# Pairing a minibinder with an exposed strand of a Streptomyces methyltransferase

The site on this class I SAM-dependent methyltransferase from Streptomyces posed a mixed chemical problem. A greasy β-strand offered backbone groups for hydrogen bonding, while aspartates and aromatic rings lay close by. A binder had to cover the nonpolar surface without leaving charges buried and unpaired. The starting design, an 89-residue minibinder, laid its first strand alongside the target's, with its first helix on one side and its third strand on the other.

All structures and effects described here were computed, and no binding was measured.

Target sequence: MIVVDGDHSAKGVRQDLQWAEEIAAPGAVVVLDDFGDPSWPGIKEALDEHLKDDTRFTYLGKAAHSAFLRAA

Starting binder: GSMLDVMRRVEELTEKLKEAIRFLRERGIPPRFFIFLAYFDEEAYGISGERFARLLEEVASRELSKLGFDVRVVFNKDRSALDIFVREH

Backbone model:
């Protein structure tokens, strides 16, 4: 049985972005898989929330189902 | 999960890494170094994330080396995440 929890997916993305903020070298690109998939709406929501706060990341765009970020 | 499903996911992620390189180049961003973050559900695939990371690293390294890139893959169990590091030679 596969249980998909949108809230759990958003929590994972928030943790990924917090980790990425700490480890990305200046100028590094970070790519998030499964961005914009309608089965996983929490992923986009978590990214949108992260980018509204004080962050090193600039959103570069989306290709297929991946979001592209660049660290300052 | 079957080994067919596992290898299908490996091929999918490998192609997404190539797409990321193309995306950056099209926008004038040199793809010298990037991190690709992907969710990986060990239970859905029936393989440990560590073992999947080794398979992905092997396949992606072979494919991307032809394009001049090194690939390292690390599974983080706490985040259920594959941290895929891509760096130009």
């Amino acid at each position: 049985m596969i249980v998909v929890d949108g809230d759990h997916s958003a929590k994972g993305v928030r943790q990924d972005l917090q980790w990425a903020e700490e480890i990305a070298a200046p100028g590094a690109v970070v790519v998030l898989d499964d961005f914009g998939d309608p089965s996983w709406p929490g992923i986009k929501e978590a990214l949108d929330e992260h980018l509204k706060d004080d962050t090193r990341f600039t959103y570069l765009g989306k290709a297929a189902h991946s979001a592209f970020l660049r660290a300052a | 999960g079957s080994m067919l499903d596992v290898m299908r996911r490996v091929e999918e992620l490998t192609e997404k890494l190539k797409e990321a390189i193309r995306f950056l180049r099209e926008r004038g961003i040199p793809p010298r170094f990037f991190i690709f973050l992907a969710y990986f559900d060990e239970e859905a695939y029936g393989i440990s994330g560590e073992r999947f990371a080794r398979l992905l690293e092997e396949v992606a390294s072979r494919e991307l080396s032809k394009l001049g890139f090194d690939v390292r893959v690390v599974f983080n169990k706490d985040r259920s995440a594959l941290d895929i590091f891509v760096r130009e030679h």

Each mutant was built on, and compared with, the parent sequence, meaning the best design up to that point. Edits always refer to the binder.

## 1. F23→L

F23→L, placed in the parent sequence, appeared unfavorable to predicted binding. From the binder's first helix, F23 had spanned target L60, G61, A63 and F68. Leucine kept only A63 and F68, and although binder R27 gained a hydrogen bond to the target L60 backbone, the smaller side chain probably covered this patch too poorly.

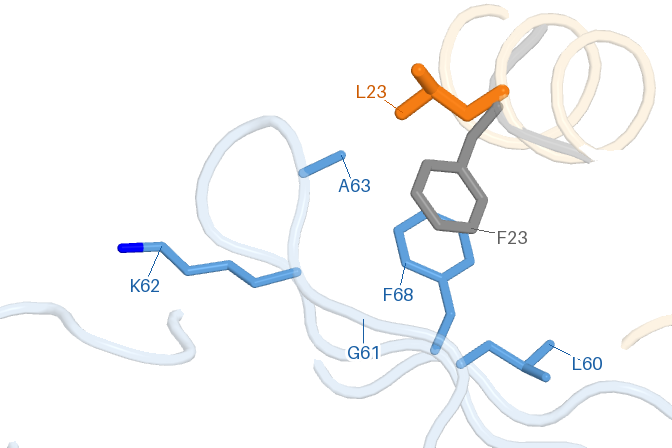
F23→L beside target L60, G61, A63 and F68, with the old side chain gray, the new one orange and target residues blue. These views use one predicted model apiece and draw its polar contacts as dashes; the text goes by what most predictions agree on, which may be fewer bonds.

## 2. I35→Q

Introduced into the parent sequence, I35→Q produced a loss in predicted binding. This first-strand position kept its backbone hydrogen bonds to target V29 and V31. Glutamine leaned against target W19, while binder F85 lost contact with that ring. A polar amide may have suited these greasy surroundings less than isoleucine, which also favors strands.

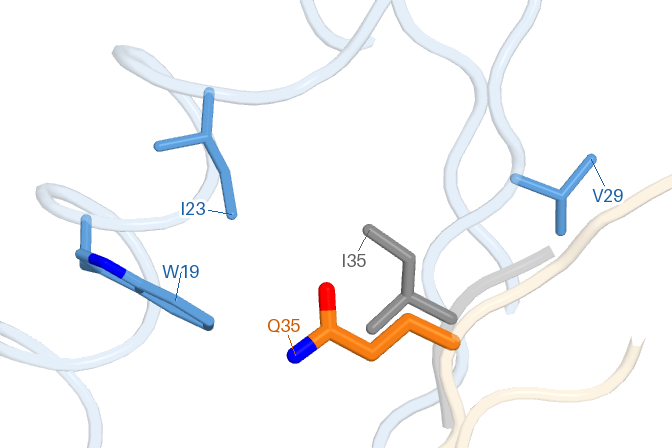
I35→Q with target W19, I23 and V29.

## 3. R9→N/L37→K

With R9→N/L37→K, computed affinity decreased. In the binder's helix, position 9 lost its salt bridge to target D33. On the pairing strand, lysine formed one with target D16 but gave up leucine's contacts with target W19 and V30. Charge may have been a poor substitute for nonpolar packing, though the edits were not tested separately.

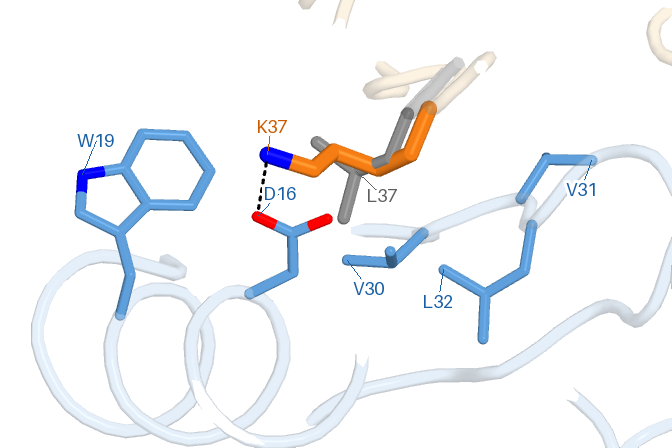
L37→K with target D16, W19, V30, V31 and L32.

## 4. L37→I

L37→I was predicted to favor binding, and this mutant became the parent sequence. Like leucine, isoleucine touched target D16, W19, V30 and L32 and made backbone hydrogen bonds to V31 and D33. The contacts therefore did not explain the gain. One possibility is that the β-branched side chain steadied the strand in its pairing conformation.

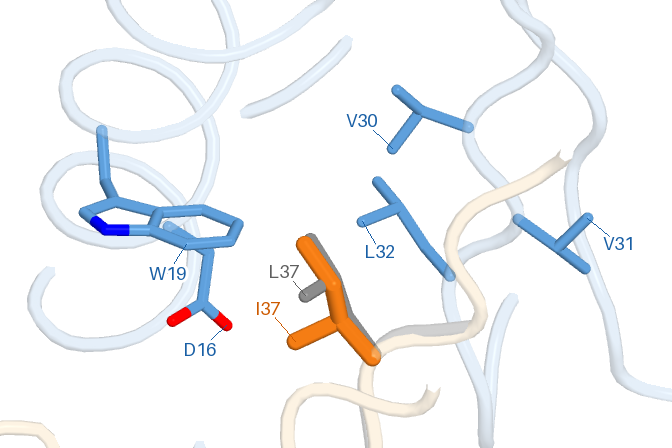
L37→I with target D16, W19, V30, V31 and L32.

## 5. E19→M

E19→M produced no net change in modelled binding and was not kept. The glutamate, in the binder's first helix, had only grazed target A64, whereas methionine rested on A64 and F68. The added contact, probably at the rim of the interface, brought no evident benefit.

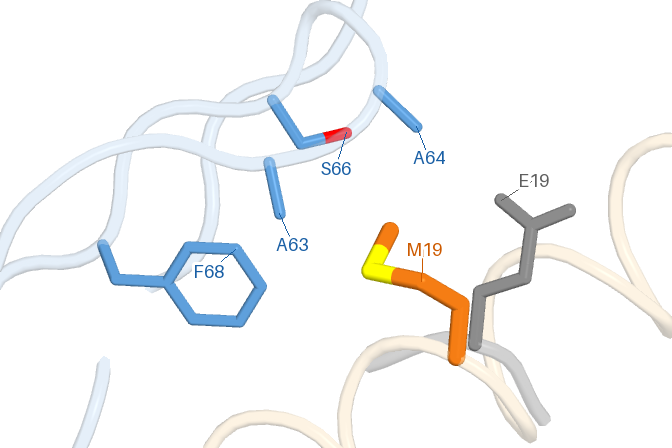
E19→M with target A63, A64, S66 and F68.

## 6. D78→E

For D78→E, predicted affinity roughly matched that of the parent sequence, which was retained. Either acid in this binder loop only brushed target Q15, so an extra methylene with the same charge presumably had little to act on.

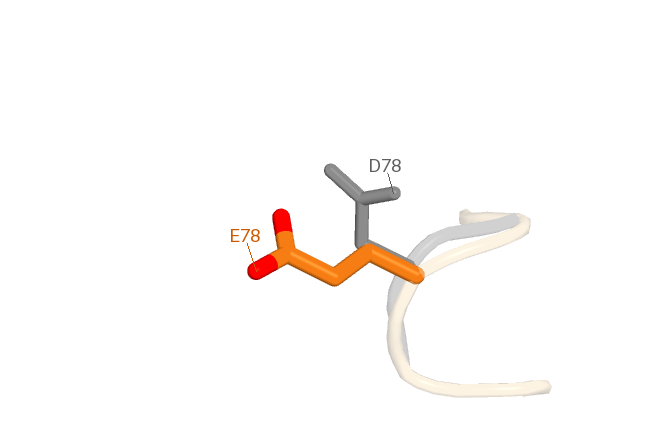
D78→E, with no target residue near enough to be drawn.

## 7. R9→K/A81→R

R9→K/A81→R appeared strongly favorable to binding in the model, and both edits entered the parent sequence. On the binder's third strand, A81 had hardly reached target D16. Arginine formed a salt bridge with it and lay against target W19, a natural fit for a long, cationic side chain between an acid and an aromatic ring.

Meanwhile, binder K9 made no lasting contact where R9 had paired with target D33. Binder I35 shifted from target W19 to I23, and binder Y39 gained target V13. R81 seemed the likelier source of the gain, but no mutant isolated it.

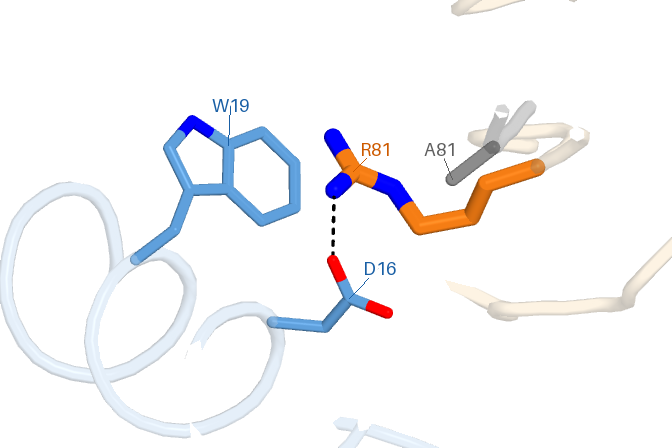
A81→R with target D16 and W19.

## 8. K16→R/F23→M

K16→R/F23→M produced a loss in computed binding. Both sites lay in the binder's first helix. Arginine kept lysine's salt bridge to target D33 and also reached target D34 and H65. Methionine, like leucine earlier, held target A63 and F68 but let go of L60 and G61. The missing ring plausibly outweighed the added charge pairing, although arginine's own effect remained unknown.

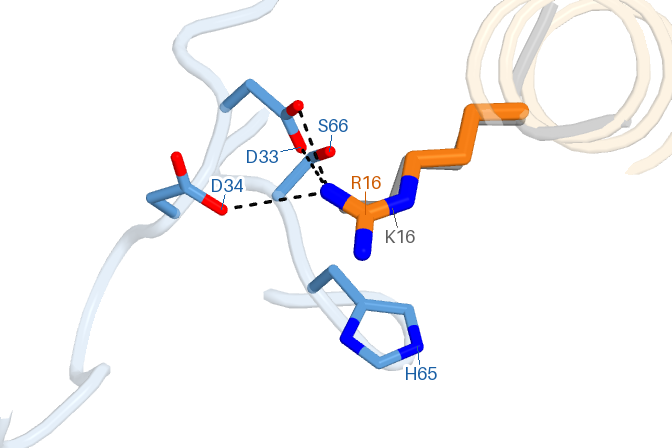
K16→R with target D33, D34, H65 and S66.

## 9. F33→P/R79→T

With F33→P/R79→T, predicted affinity fell sharply. From a binder loop, R79 had formed a salt bridge with target D16 and a hydrogen bond to the target G12 backbone, and the short, neutral threonine did neither. Binder position 33 only skimmed target A28 and V29 before and after, but proline may have disturbed the pairing strand. Either edit could have contributed.

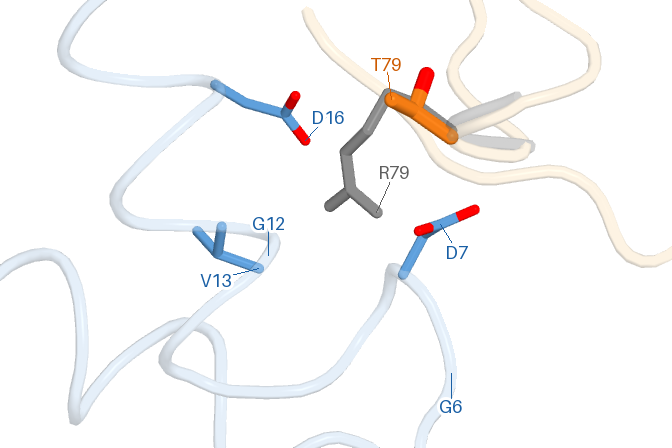
R79→T with target D7, G12, V13 and D16.

## 10. I37→L/D83→N

I37→L/D83→N seemed highly unfavorable to modelled binding. Leucine kept the backbone pairing and added target V30, and asparagine on the binder's third strand still touched target W19. However, binder Y39 lost target V13 and its hydrogen bond to target D16. Undoing the earlier isoleucine edit probably cost something. Removing the charge of D83, which may have helped position the neighboring R81, could have cost more.

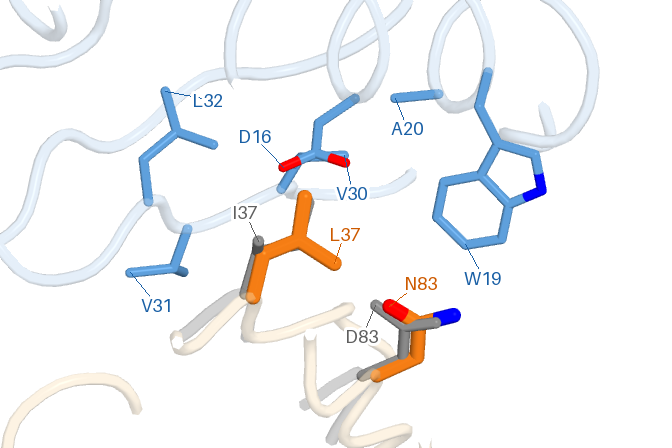
I37→L and D83→N with target D16, W19, V30 and L32.

## 11. I37→Y

On its own, I37→Y produced a large loss in predicted binding. Tyrosine preserved the backbone hydrogen bonds and extended beyond target L32 to A20 and V30. Around it, binder I35 lost target I23, binder R79 no longer lay against target G12, and binder D83 left target W19. The ring was probably too bulky for this space and displaced its neighbors.

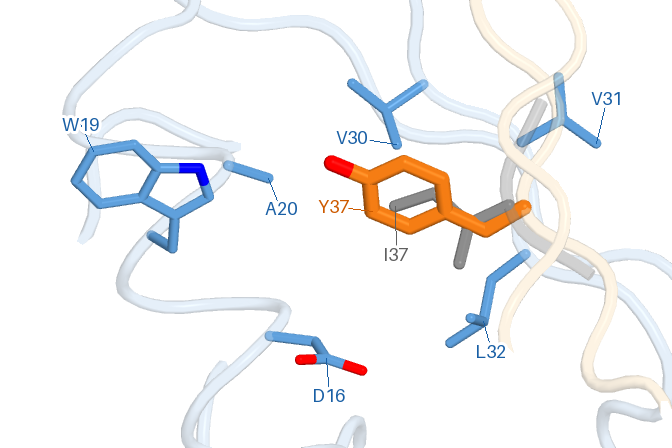
I37→Y with target W19, A20, V30 and L32.

## 12. F36→L/A38→P

For F36→L/A38→P, both on the pairing strand, computed affinity decreased. Leucine kept target V31 but lacked phenylalanine's reach to D33. Proline still touched target D33, yet the backbone hydrogen bond between that residue and binder I37 disappeared. Proline restricts the backbone and may have bent the strand away, though the smaller side chain at 36 could also have mattered.

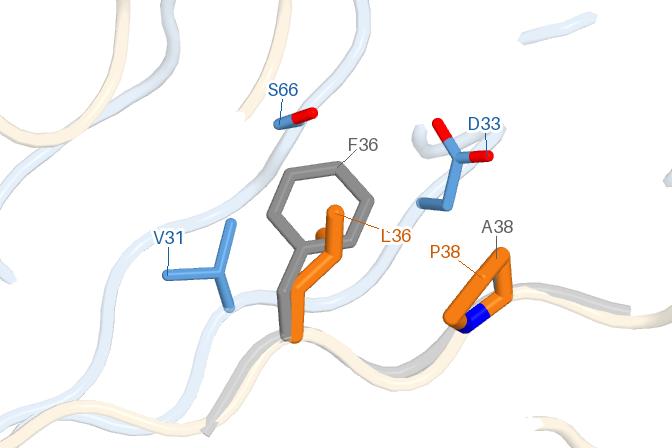
F36→L and A38→P with target V31, D33 and S66.

## 13. F23→Y/D83→W

F23→Y/D83→W was predicted to be very unfavorable to binding. Tyrosine hydrogen-bonded to the target L60 backbone but lost phenylalanine's packing against L60 and G61, suggesting that the hydroxyl shifted the ring. Tryptophan at 83 touched target W19 as aspartate had, while binder Y39 came away from target V13 and D16. Both flanks were disturbed, so the loss could not be assigned to one edit.

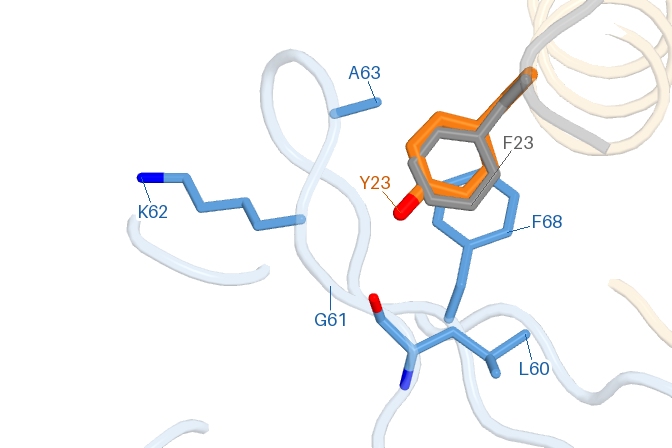
F23→Y with target L60, G61, K62, A63 and F68.

## 14. Y39→R/D83→I

Y39→R/D83→I produced a steep loss in modelled binding. On the binder's first strand, Y39 had nestled against target V13, D16 and I43 and hydrogen-bonded to D16. Arginine, despite its charge, only brushed target D34 and W40. Isoleucine at 83 kept target W19, but binder R81 lost it. That was consistent with D83 supporting the arginine, although losing the tyrosine might have been enough.

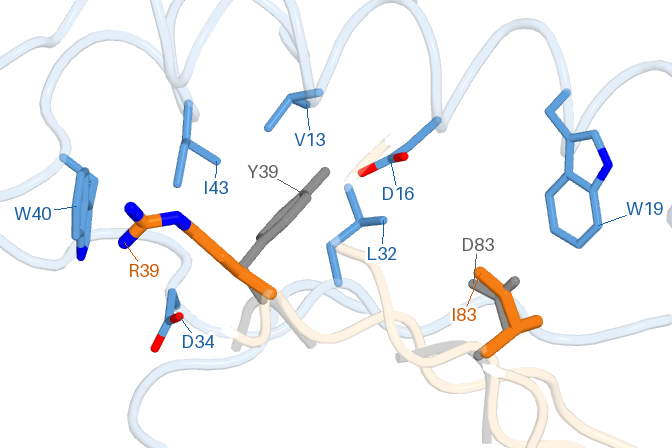
Y39→R and D83→I with target V13, D16, W19, D34, W40 and I43.

## 15. L24→M/R79→T

With L24→M/R79→T, predicted affinity dropped far below that of the parent sequence. In the binder's helix, methionine retained leucine's contact with target V29. Threonine touched target G6 but again gave up arginine's bonds to G12 and D16. Its recurrence in a large loss, now with a conservative partner, pointed to position 79 as the probable cause.

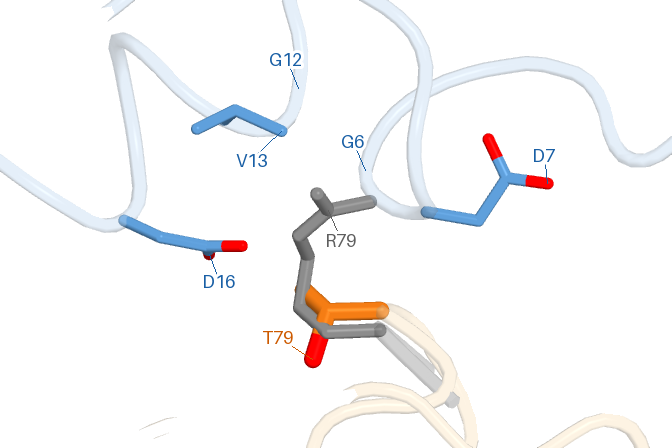
R79→T with target G6, D7, G12, V13 and D16.

## 16. A38→G/R79→K

A38→G/R79→K appeared unfavorable to computed binding. Lysine kept the salt bridge to target D16 and the hydrogen bond to G12, and added one to Q15, but lacked arginine's packing on G12 and D16. Glycine largely withdrew from target D33 and may have loosened the pairing strand. The loss was milder than in the threonine mutants, consistent with a positive charge at 79 being useful.

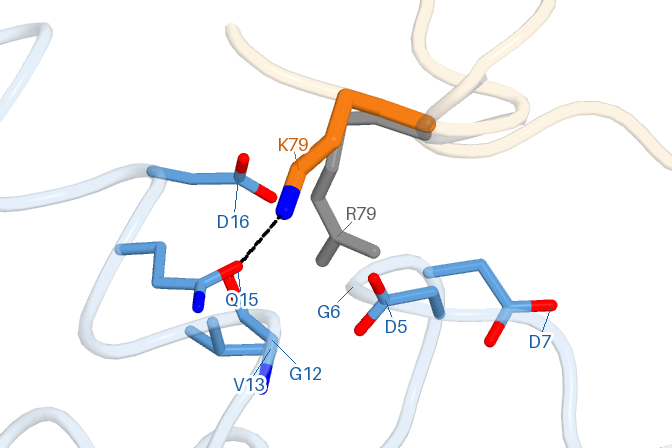
R79→K with target G12, V13, Q15 and D16.

## 17. F33→Y/R81→K

F33→Y/R81→K produced a loss in predicted binding. Tyrosine settled on target A28, which phenylalanine had only skimmed. Lysine kept the salt bridge to target D16 and found the G12 backbone, but no longer touched W19. Binder I35 and Y39 also lost target I23 and V13, respectively. Arginine's flat guanidinium may have suited the tryptophan better, though the tyrosine's share was unresolved.

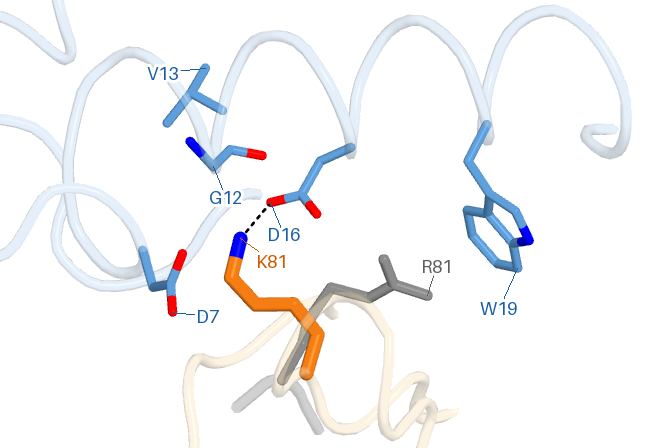
R81→K with target G12, V13, D16 and W19.

## 18. L24→Q/D83→E

For L24→Q/D83→E, modelled affinity decreased greatly, and the binder adopted a different pose. Leucine had rested on target V29, whereas glutamine met target M1. Glutamate still touched target W19. A polar group at a greasy contact, a longer acid at 83, or both may have unseated the binder.

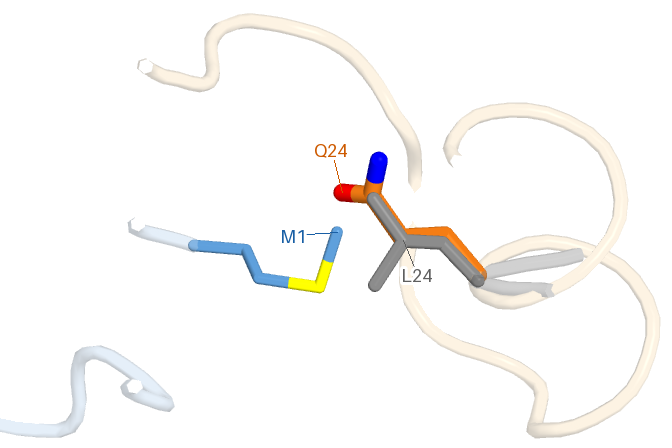
L24→Q with target M1, the parent binder laid onto the mutant's pose.

## 19. K16→V/D83→G

K16→V/D83→G was strongly unfavorable to predicted binding, and the mutant could not be placed on the target with confidence. Valine could not supply lysine's salt bridge to target D33, and glycine removed the side chain that had touched target W19. Each residue also suits its own helix or strand poorly, but without a reliable structure these explanations remained tentative.

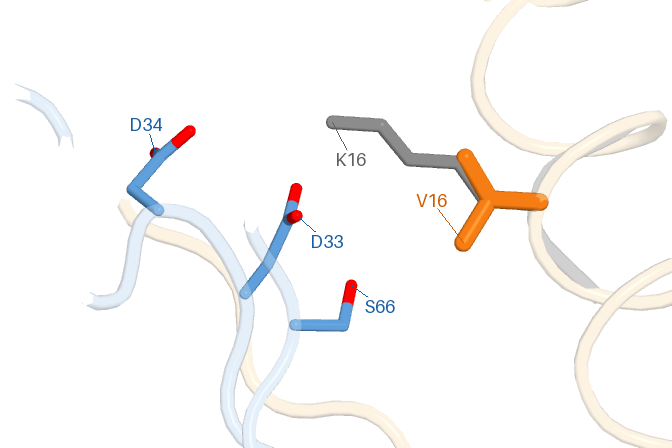
K16→V with target D33, D34 and S66, the mutant laid onto the parent's pose.

## The resulting design

The best design was mutant 7, which carried R9→K/L37→I/A81→R. It was predicted to bind far better than the starting design, with a confidently modelled interface.

Final binder: GSMLDVMRKVEELTEKLKEAIRFLRERGIPPRFFIFIAYFDEEAYGISGERFARLLEEVASRELSKLGFDVRVVFNKDRSRLDIFVREH

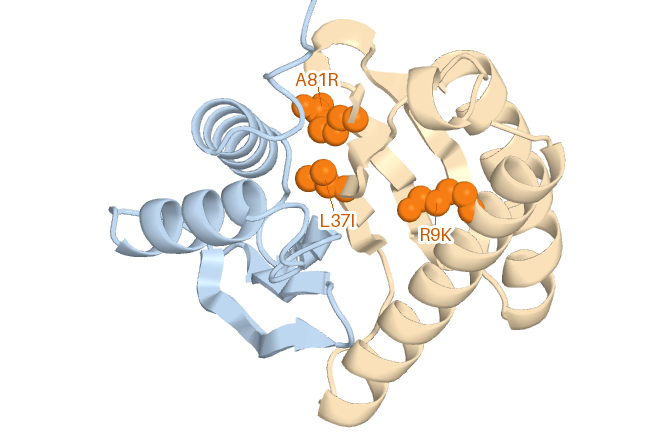
The final complex, with the target pale blue, the binder pale orange and the side chains that differ from the start as orange spheres.

## What the target wants from a binder

The predictions favored a regular strand pairing with target V29, V31 and D33 through the backbones of binder positions 35 and 37. Isoleucine did best at both. Glutamine at 35 and tyrosine at 37 were each unfavorable alone, and mutants with proline or glycine in this strand also fared worse.

Around target D16 and W19, the favored arrangement combined charge with packing: arginines at binder 79 and 81, and a tyrosine at 39 that also covered target V13 and I43. Mutants with lysine in place of either arginine kept the salt bridge yet fell short. Every mutant that replaced binder D83 did much worse, so aspartate was the safest choice there, although it was never changed alone and its contacts did not explain the pattern.

On the helix side, the predictions favored phenylalanine at binder 23, across target L60, G61, A63 and F68. More tentatively, they favored leucine at 24 against target V29 and lysine at 16 beside target D33. Binder positions 19 and 78 tolerated the edits tried. Extra contacts were no assurance of better predicted binding, especially when they displaced existing packing.